# A helical minibinder against cyclic pyranopterin monophosphate synthase

The site on bacterial cyclic pyranopterin monophosphate synthase poses a problem of mixed chemistry. Its helices place nonpolar side chains directly beside lysine and arginine, while a neighbouring glycine-rich loop presents polar backbone groups. A binder has to cover the greasy surface without stripping water from polar groups and leaving them unpartnered.

Target sequence: MELTHLDGEGQAFMVDVGGKEMTERVAVAAALVKMKPETLELILAGNIKKGDVFASARIAGIMAAKRTPDLIPLCHPIPLTSAAVEVKPQKPDAVEIIVTVKCRYTTGVEMEALTAASVAALTIYDMCKAVDRGMEITCLRLLSKSGGRSGEYHRTETE

Starting minibinder, 93 residues: GKKYRKFSEEEVIKELFTKEQQKEYKKRVKKAEKTGKISEKTIKFLNNKLEGLEKAFIKVKQNFPNDPEFISYVEGLIKGLKKLIKKVKKIKN

Predicted structure:
């Protein structure tokens, strides 16, 4: 006996019904801002004319996470339960940004985490460009995600 | 209206300072307690953070008027940092 009304994959219809359930979703993204060591020293000393680089980048990242559906056309609004932006010096010549975004929803928050990391990095660039035009925003990537139907993702470090 | 989130001194430092900035700040405060005078460099460092937060707060209120948790978070950091600045300025008594 053969079931009728299955889509192209019978399991896909069943999975679509299951995908409507609310689950906890977590995504972690990272970016790196490379700079002259002198620029990093100015940031750490609080000697950047436009104000505090780390606090500003943190707030900008949170704003960007919340605005992702306004920026990425195919992203739907997601009610975030947490957006944490960590901005860490990586001596001698970089600042690392780590963003963790959480929600309880039917879709993941990978784009929210990536967008937040991007905008935090851009904020660092904007605030420091008068002293270091040569800064490079690099290594924008997803580090991990969990929750949801497709399982977990964890980036493998390569050295 | 609604109360802002209250941050302790330690929470403000944790939220706004890197670990290296935390160590340097604590060293400068300890020195100021011995000498009776907080450095202008330390005051400038704190005021730069406050200015950045105040500018960000204007944008947060304008762009996220229906997000009281986010508004409260930023406002709480501003109030906590102002309290910290007031405290360290008293050291120079």
């Amino acid at each position: 006996m053969e079931l009728t009304h299955l889509d192209g994959e019978g399991q896909a219809f069943m999975v679509d019904v299951g995908g409507k359930e609310m689950t906890e979703r977590v995504a972690v993204a990272a970016a790196l801002v490379k700079m002259k060591p002198e620029t990093l020293e100015l940031i750490l000393a609080g000697n950047i004319k436009k104000g505090d680089v780390f606090a500003s980048a943190r707030i900008a990242g949170i704003m960007a996470a919340k605005r992702t559906p306004d920026l990425i056309p195919l992203c739907h609004p997601i009610p975030l339960t947490s957006a944490a932006v960590e901005v860490k010096p990586q001596k001698p010549d970089a600042v690392e940004i780590i963003v963790t975004v959480k929600c309880r929803y039917t879709t993941g928050v990978e784009m929210e985490a990536l967008t937040a990391a991007s905008v935090a990095a851009l904020t660092i660039y904007d605030m420091c460009k008068a002293v270091d035009r040569g800064m490079e925003i690099t290594c924008l990537r997803l580090l991990s995600k969990s929750g949801g139907r497709s399982g977990e993702y964890h980036r493998t470090e390569t050295e | 209206g609604k109360k802002y989130r209250k941050f302790s001194e330690e929470e403000v430092i944790k939220e706004l300072f890197t670990k290296e900035q935390q160590k340097e700040y604590k060293k400068r405060v300890k020195k100021a307690e011995k000498t009776g005078k907080i450095s202008e460099k330390t005051i400038k460092f704190l005021n730069n953070k406050l200015e950045g937060l105040e500018k960000a707060f204007i944008k947060v209120k304008q762009n996220f008027p229906n997000d009281p948790e986010f508004i409260s978070y930023v406002e709480g950091l501003i109030k906590g940092l102002k309290k910290l600045i007031k405290k360290v300025k008293k050291i120079k008594n």

All structures here are computed, and each outcome reflects how a structure prediction model rates the variant's interface, not a measurement. Each design is built from and compared with the baseline, the best design so far.

## The binder's loops and third helix

The first design carries L16F, in the binder's first helix, and ranks about level with the starting sequence. Binder Leu16 only grazes target Asp52 and Ala55, whereas the larger phenylalanine rests against Ala55. Meanwhile binder Gln21 loses its hydrogen bond to the backbone of target Leu44. The added packing and the lost bond may offset each other. The baseline keeps Leu16.

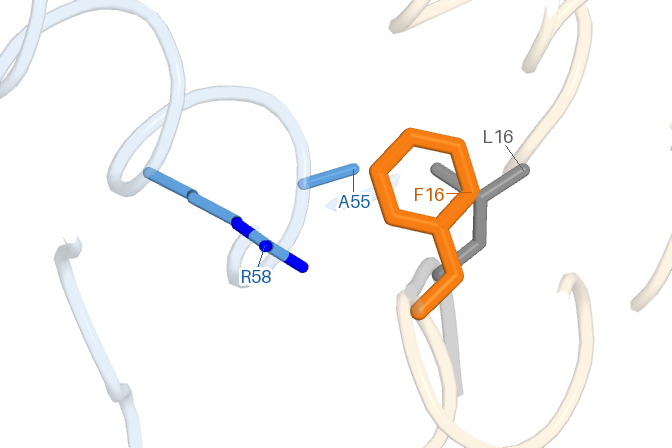
Binder substitution L16F beside target Ala55 and Arg58, with the old side chain in gray, the new one in orange and target residues in blue. Here and below, any dashes link polar atoms that lie close in one sampled model; only those that persist from model to model count as bonds in the text.

Pairing K49A with F64S gives a design that ranks far lower. In the baseline, Lys49 on the binder's third helix forms a salt bridge with target Asp52, and Phe64, in the following loop, lies against target Met63, Lys66 and Arg67. The variant cannot be placed on the target with confidence, so its contacts are unknown. Alanine removes a charge and serine removes a broad nonpolar face, and either loss could be responsible. Neither substitution is kept.

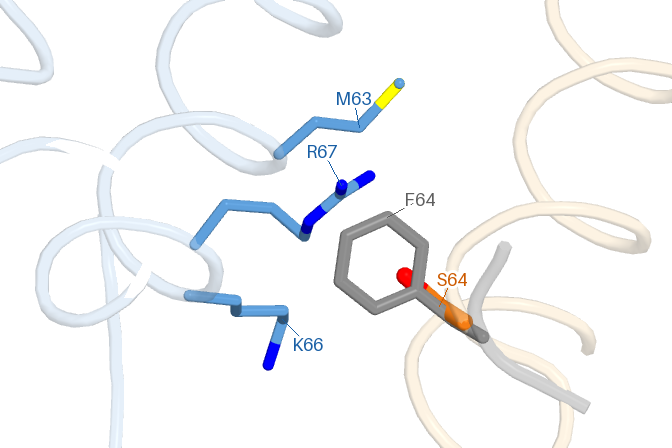
F64S on the binder, shown with target Met63, Lys66 and Arg67.

With T18S and N63E together, the design ranks far higher. Ser18, in the loop after the binder's first helix, touches target Phe54 and Pro89 just as threonine does. At the end of the third helix, Glu63 forms a salt bridge with target Arg67 where asparagine offers a neutral hydrogen bond. Binder Asn48 also gains a hydrogen bond to the backbone of target Asp52. The charge pair is a plausible contributor, but its effect cannot be separated from the rest. This design becomes the baseline.

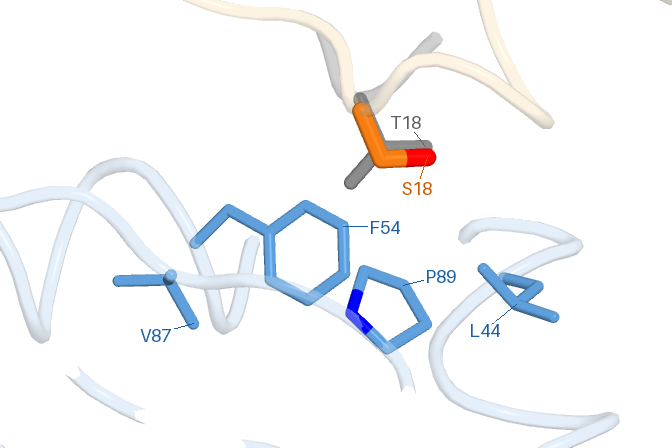
T18S on the binder, near target Leu44, Phe54, Val87 and Pro89.

The combination of L53F and Y73K ranks far lower. Leu53, on the binder's third helix, sits against target Ala55, and Tyr73, on the fourth, against target Ile62. No reliable binding arrangement emerges for the variant. Phenylalanine may be too bulky for the leucine's space, or lysine may bring an unwelcome charge near Ile62 and the target's basic side chains. The baseline stands.

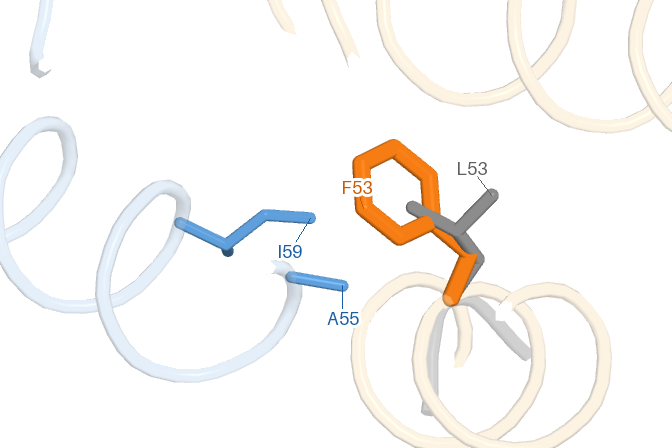
L53F on the binder, with target Ala55 and Ile59.

A design combining S18V, A32G, K55N and E63N ranks higher. Binder Val18 still meets target Phe54 and Pro89, now with a wholly nonpolar side chain that should suit those rings. Position 32, in the binder's second helix, has no lasting contact with the target as either alanine or glycine. On the third helix, Asn55 gives up the lysine's hydrogen bond to the backbone of target Lys50, and the restored Asn63 trades the salt bridge with target Arg67 for a backbone hydrogen bond. Binder Leu53 also comes away from target Ala55.

These contacts mostly show losses and do not readily explain the gain. Valine may help, though it is not tested alone. The Glu63 salt bridge is evidently dispensable in this setting. All four substitutions pass into the new baseline.

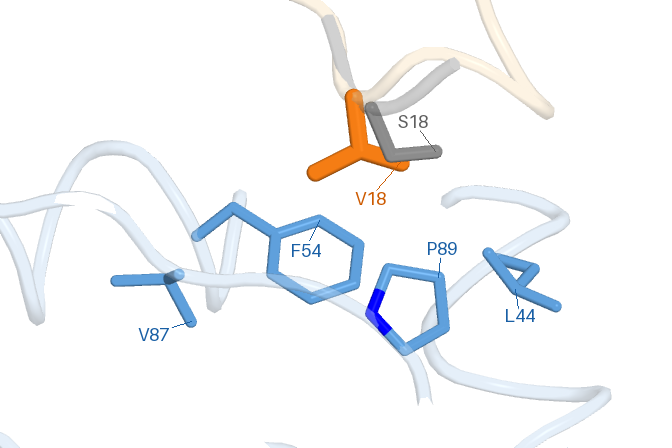
S18V on the binder, alongside target Leu44, Phe54, Val87 and Pro89.

## Around target Met63 and Lys66

E20H, K49S, N55A and F64Y, made together, rank far lower. On the binder's second helix, Glu20 touches target Pro89, while histidine there touches Leu44 instead. Binder Ser49 hydrogen-bonds to target Asp52 but cannot replace the lysine's salt bridge, and position 55 stays out of steady contact. Binder Tyr64 retains the ring's packing against target Met63, Lys66 and Arg67 and adds a hydrogen bond to the Met63 backbone.

Elsewhere, binder Asn48 loses its hydrogen bonds to the backbone of target Ile48 and Asp52. A looser hold on that loop is a reasonable explanation, although no single substitution can be blamed. None is carried forward.

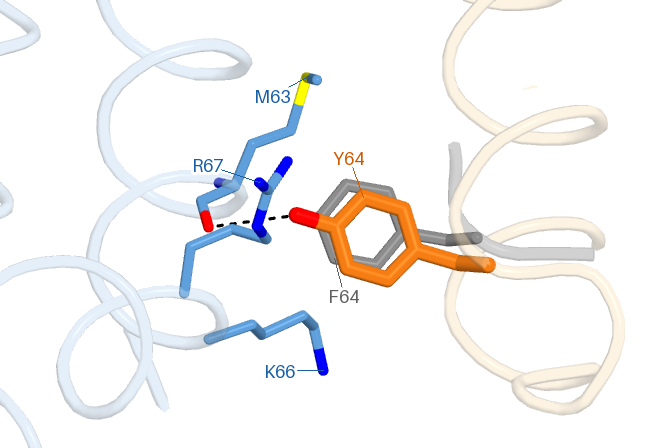
F64Y on the binder, beside target Met63, Lys66 and Arg67.

On its own, F70E in the binder's fourth helix ranks far lower. Phe70 covers target Ile62, Met63 and Lys66, whereas glutamate makes only a salt bridge with Lys66. Binder Phe64 loses its contact with that lysine too, while binder Glu15 gains a salt bridge with target Arg58. The new charge pairs apparently cannot make up for uncovering the nonpolar patch, so Phe70 stays.

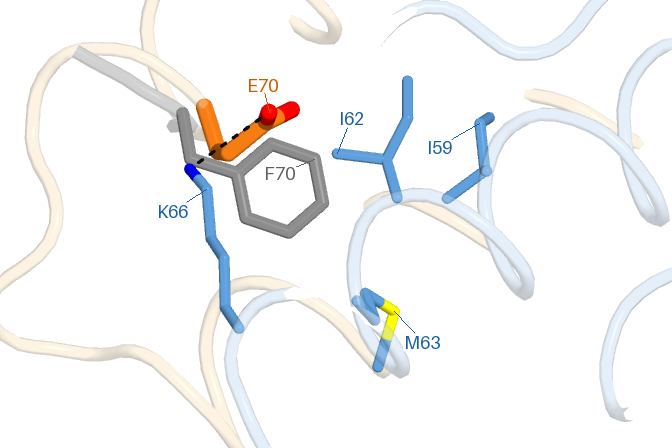
F70E on the binder, with target Ile59, Ile62, Met63 and Lys66.

The design bearing G52Q, K59F, D67W and V74S ranks far lower. In the baseline's third helix, Gly52 lightly brushes target Asp52 and Ser56, and Lys59 just reaches target Met63. Binder Asp67, in a loop, pairs with target Lys66, and Val74 on the fourth helix rests on target Ile59. The variant's placement is too uncertain to read contacts from. Crowding at position 52, a lost charge pair and lost nonpolar packing are all possible causes, and the whole set is dropped.

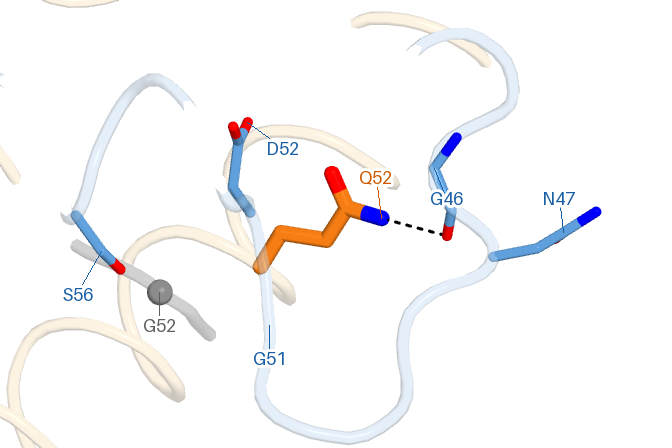
G52Q on the binder, near target Gly46, Asn47, Gly51, Asp52 and Ser56.

F64V alone ranks lower. Valine in this binder loop still touches target Met63 and Arg67 but does not reach Lys66, against which binder Asp67 now packs. Lysine and arginine have long hydrocarbon stems, and a phenyl ring can lie across both along with the methionine. Nonpolar character therefore seems insufficient here without reach. The baseline retains Phe64.

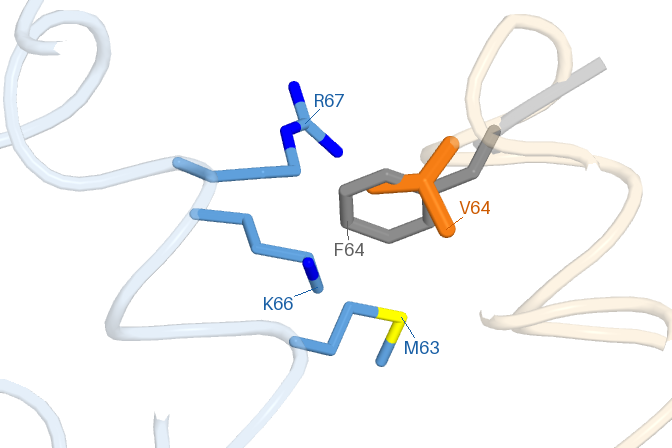
F64V on the binder, shown with target Met63, Lys66 and Arg67.

Y73Q leaves the ranking essentially unchanged. In this baseline, binder Tyr73 only skims target Arg58 and Ile62, and glutamine makes no persistent contact. A salt bridge appears between binder Glu15 and target Arg58. Unlike Phe70 on the same helix, this ring seems to contribute little in the present setting. With no clear gain, Tyr73 remains.

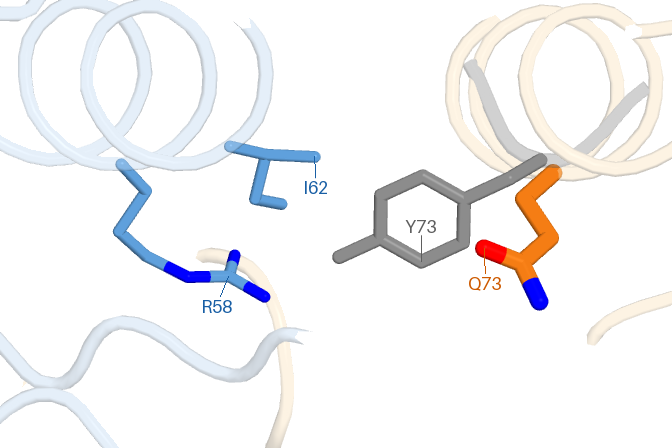
Y73Q on the binder, with target Arg58 and Ile62.

## The target's glycine-rich loop

Introducing N48R and G52L into the binder's third helix yields a design that ranks far lower. Binder Asn48 lies against target Gly51 and hydrogen-bonds to the backbone of Ile48 and Asp52. Arginine bonds to the backbone of target Gly46 and Ile48 instead, leaving Asp52 out. Binder Leu52 presses against target Ala55 and Ser56, where glycine makes little contact. Farther off, binder Tyr73 settles on target Ile62, while binder Val74 leaves target Ile59.

Asparagine's short amide can both donate and accept hydrogen bonds, which suits exposed backbone. The two larger side chains may shift the binder out of its fit, but their effects are not separated. Both are discarded.

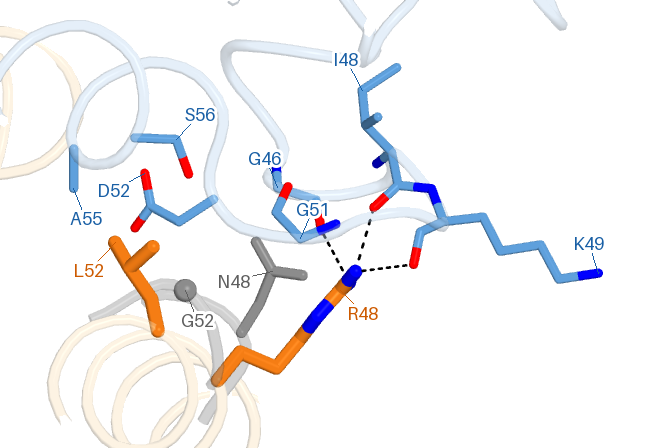
N48R and G52L on the binder, among target residues including Gly46, Ile48, Gly51, Asp52, Ala55 and Ser56.

With F45Q, the design ranks lower. Phe45, on the binder's third helix, lies over target Ala45 and Gly46, which glutamine hardly reaches. Binder Asn48 also loses its bonds to the backbone of target Ile48 and Asp52, and binder Val74 loses contact with target Ile59. The ring may thus help to seat the binder as well as supplying its own packing. Phe45 is retained.

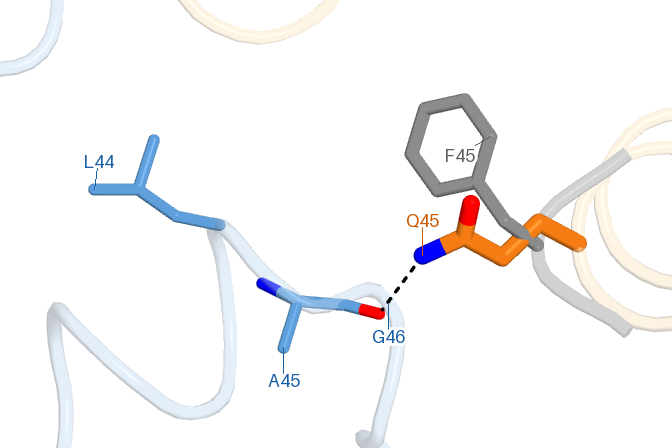
F45Q on the binder, beside target Leu44, Ala45 and Gly46.

E51L, on the same helix, ranks higher. Binder Glu51 has no stable partner on the target, whereas leucine packs against Lys50 and Gly51 in the target's loop. Target Arg58 also gains a salt bridge with binder Glu15 and a hydrogen bond with binder Tyr73. Glutamate might look the natural neighbour for a lysine, yet nonpolar contact appears to serve better here, perhaps helped by the changes at Arg58. Leu51 joins the baseline.

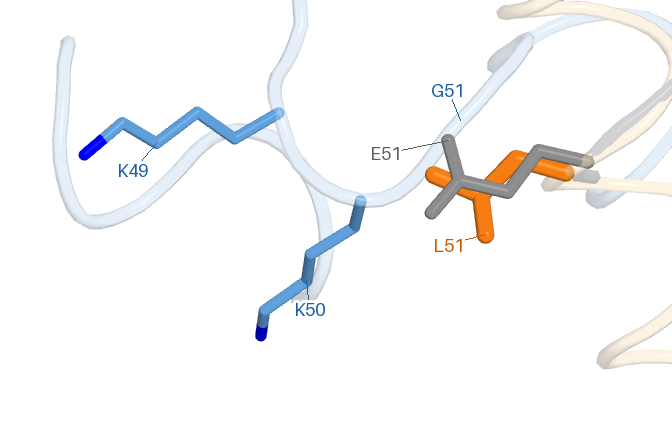
E51L on the binder, with target Lys49, Lys50 and Gly51.

## The binder's fourth helix and N-terminal region

Together, D67M, E69H, Y73V and V74W rank far lower. In the baseline, binder Asp67 pairs with target Lys66, Tyr73 hydrogen-bonds to target Arg58, and Val74 sits on target Ile59, while binder Glu69 has no regular contact. The prediction finds no dependable placement for the variant. Methionine and valine cannot make those polar interactions, and tryptophan may overfill the space at position 74, but the cause remains unresolved. The baseline is unchanged.

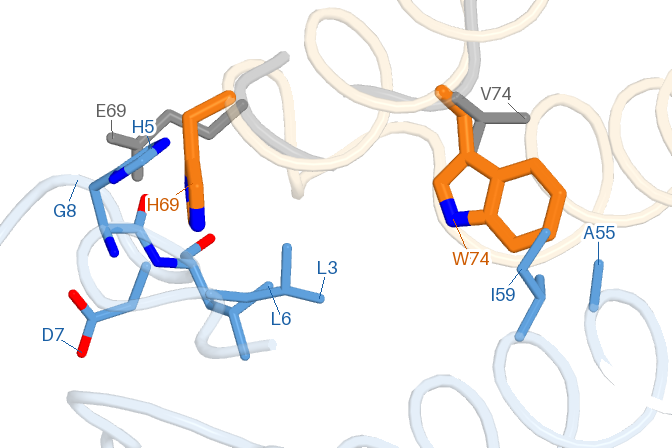
V74W and E69H with the variant laid onto the earlier design's pose, shown with target residues including Leu3, His5, Ala55 and Ile59.

R5L, in the loop near the binder's N terminus, ranks on a par with the baseline. Neither arginine nor leucine engages the target consistently, which fits the neutral result. Binder Leu51 loses its contact with target Lys50 at no evident cost. The substitution is not adopted.

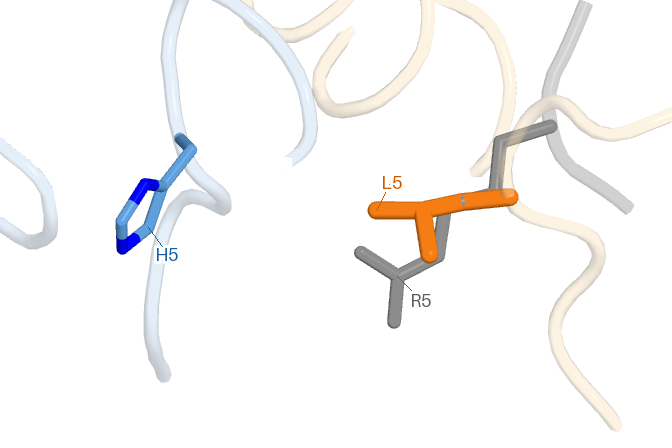
R5L on the binder, shown with target His5.

The V18M design ranks lower. Binder Val18 rests on target Phe54 and Pro89, while the longer methionine keeps Phe54 and exchanges Pro89 for Val87. Nearby, binder Gln21 gains a hydrogen bond to the backbone of target Ile43 but comes off Phe54. Packing is also lost between binder Asn48 and target Gly46, and between binder Leu51 and target Lys50. Threonine, serine and valine all preserve the Pro89 contact, suggesting that this position suits a compact side chain. Val18 stays.

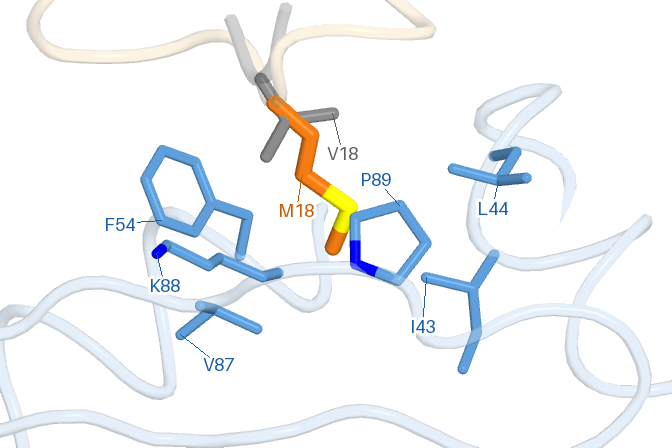
V18M on the binder, near target Ile43, Leu44, Phe54, Val87, Lys88 and Pro89.

E15D, in the binder's first helix, makes no appreciable difference to the ranking. Aspartate preserves both the backbone hydrogen bond and the salt bridge with target Arg58. The flexible arginine can probably accommodate an acid that is one carbon shorter. Glu15 is left in place.

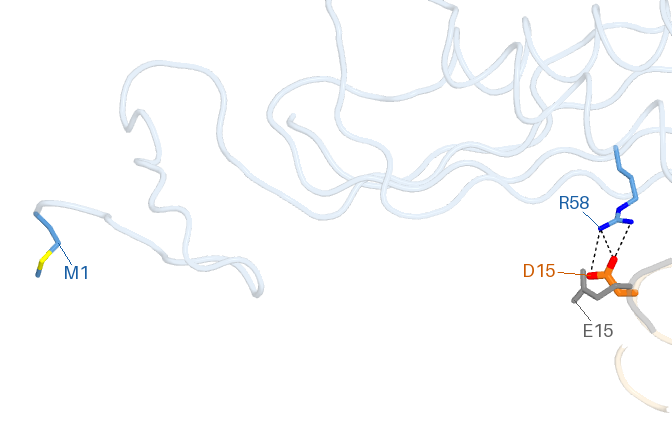
E15D on the binder, with target Met1 and Arg58.

## The whole interface

The best design overall is the baseline established by E51L. It differs from the start by T18V, A32G, E51L and K55N, ranks far higher than the start, and has a confidently predicted interface.

Final sequence: GKKYRKFSEEEVIKELFVKEQQKEYKKRVKKGEKTGKISEKTIKFLNNKLLGLENAFIKVKQNFPNDPEFISYVEGLIKGLKKLIKKVKKIKN

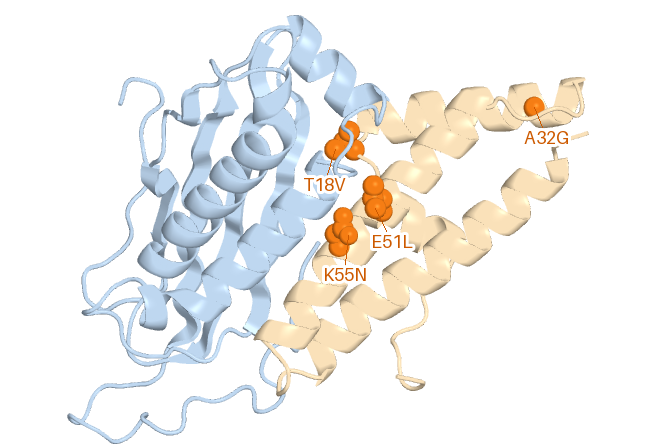
The whole final complex, with the target in pale blue, the binder in pale orange and side chains that differ from the start as orange spheres.

Along the target helix bearing Ile59, Ile62, Met63 and Lys66, the predictions favor nonpolar cover. Binder Phe64 and Phe70 supply broad rings, and Ala56, Val60 and Val74 add smaller contacts. Predicted binding weakens when position 64 shrinks to valine, and weakens greatly when position 70 becomes glutamate, even though a salt bridge forms.

At the glycine-rich loop, the favored binder has phenylalanine at position 45 and leucine at 51, each supported by a single substitution. It also has Asn48 bonding to the target backbone, Lys49 pairing with target Asp52, and a small Gly52, although these are tested only in combinations. Against target Phe54 and Pro89, the predictions favor a compact residue such as valine at binder position 18 over a long methionine.

Acidic binder residues complete the modelled interface: either glutamate or aspartate at position 15 for target Arg58, and Asp67, never changed alone, for target Lys66. On this evidence, the changes to avoid are trading the rings at binder positions 45, 64 and 70 for smaller or polar groups, lengthening position 18, and adding bulk at 48 and 52 together.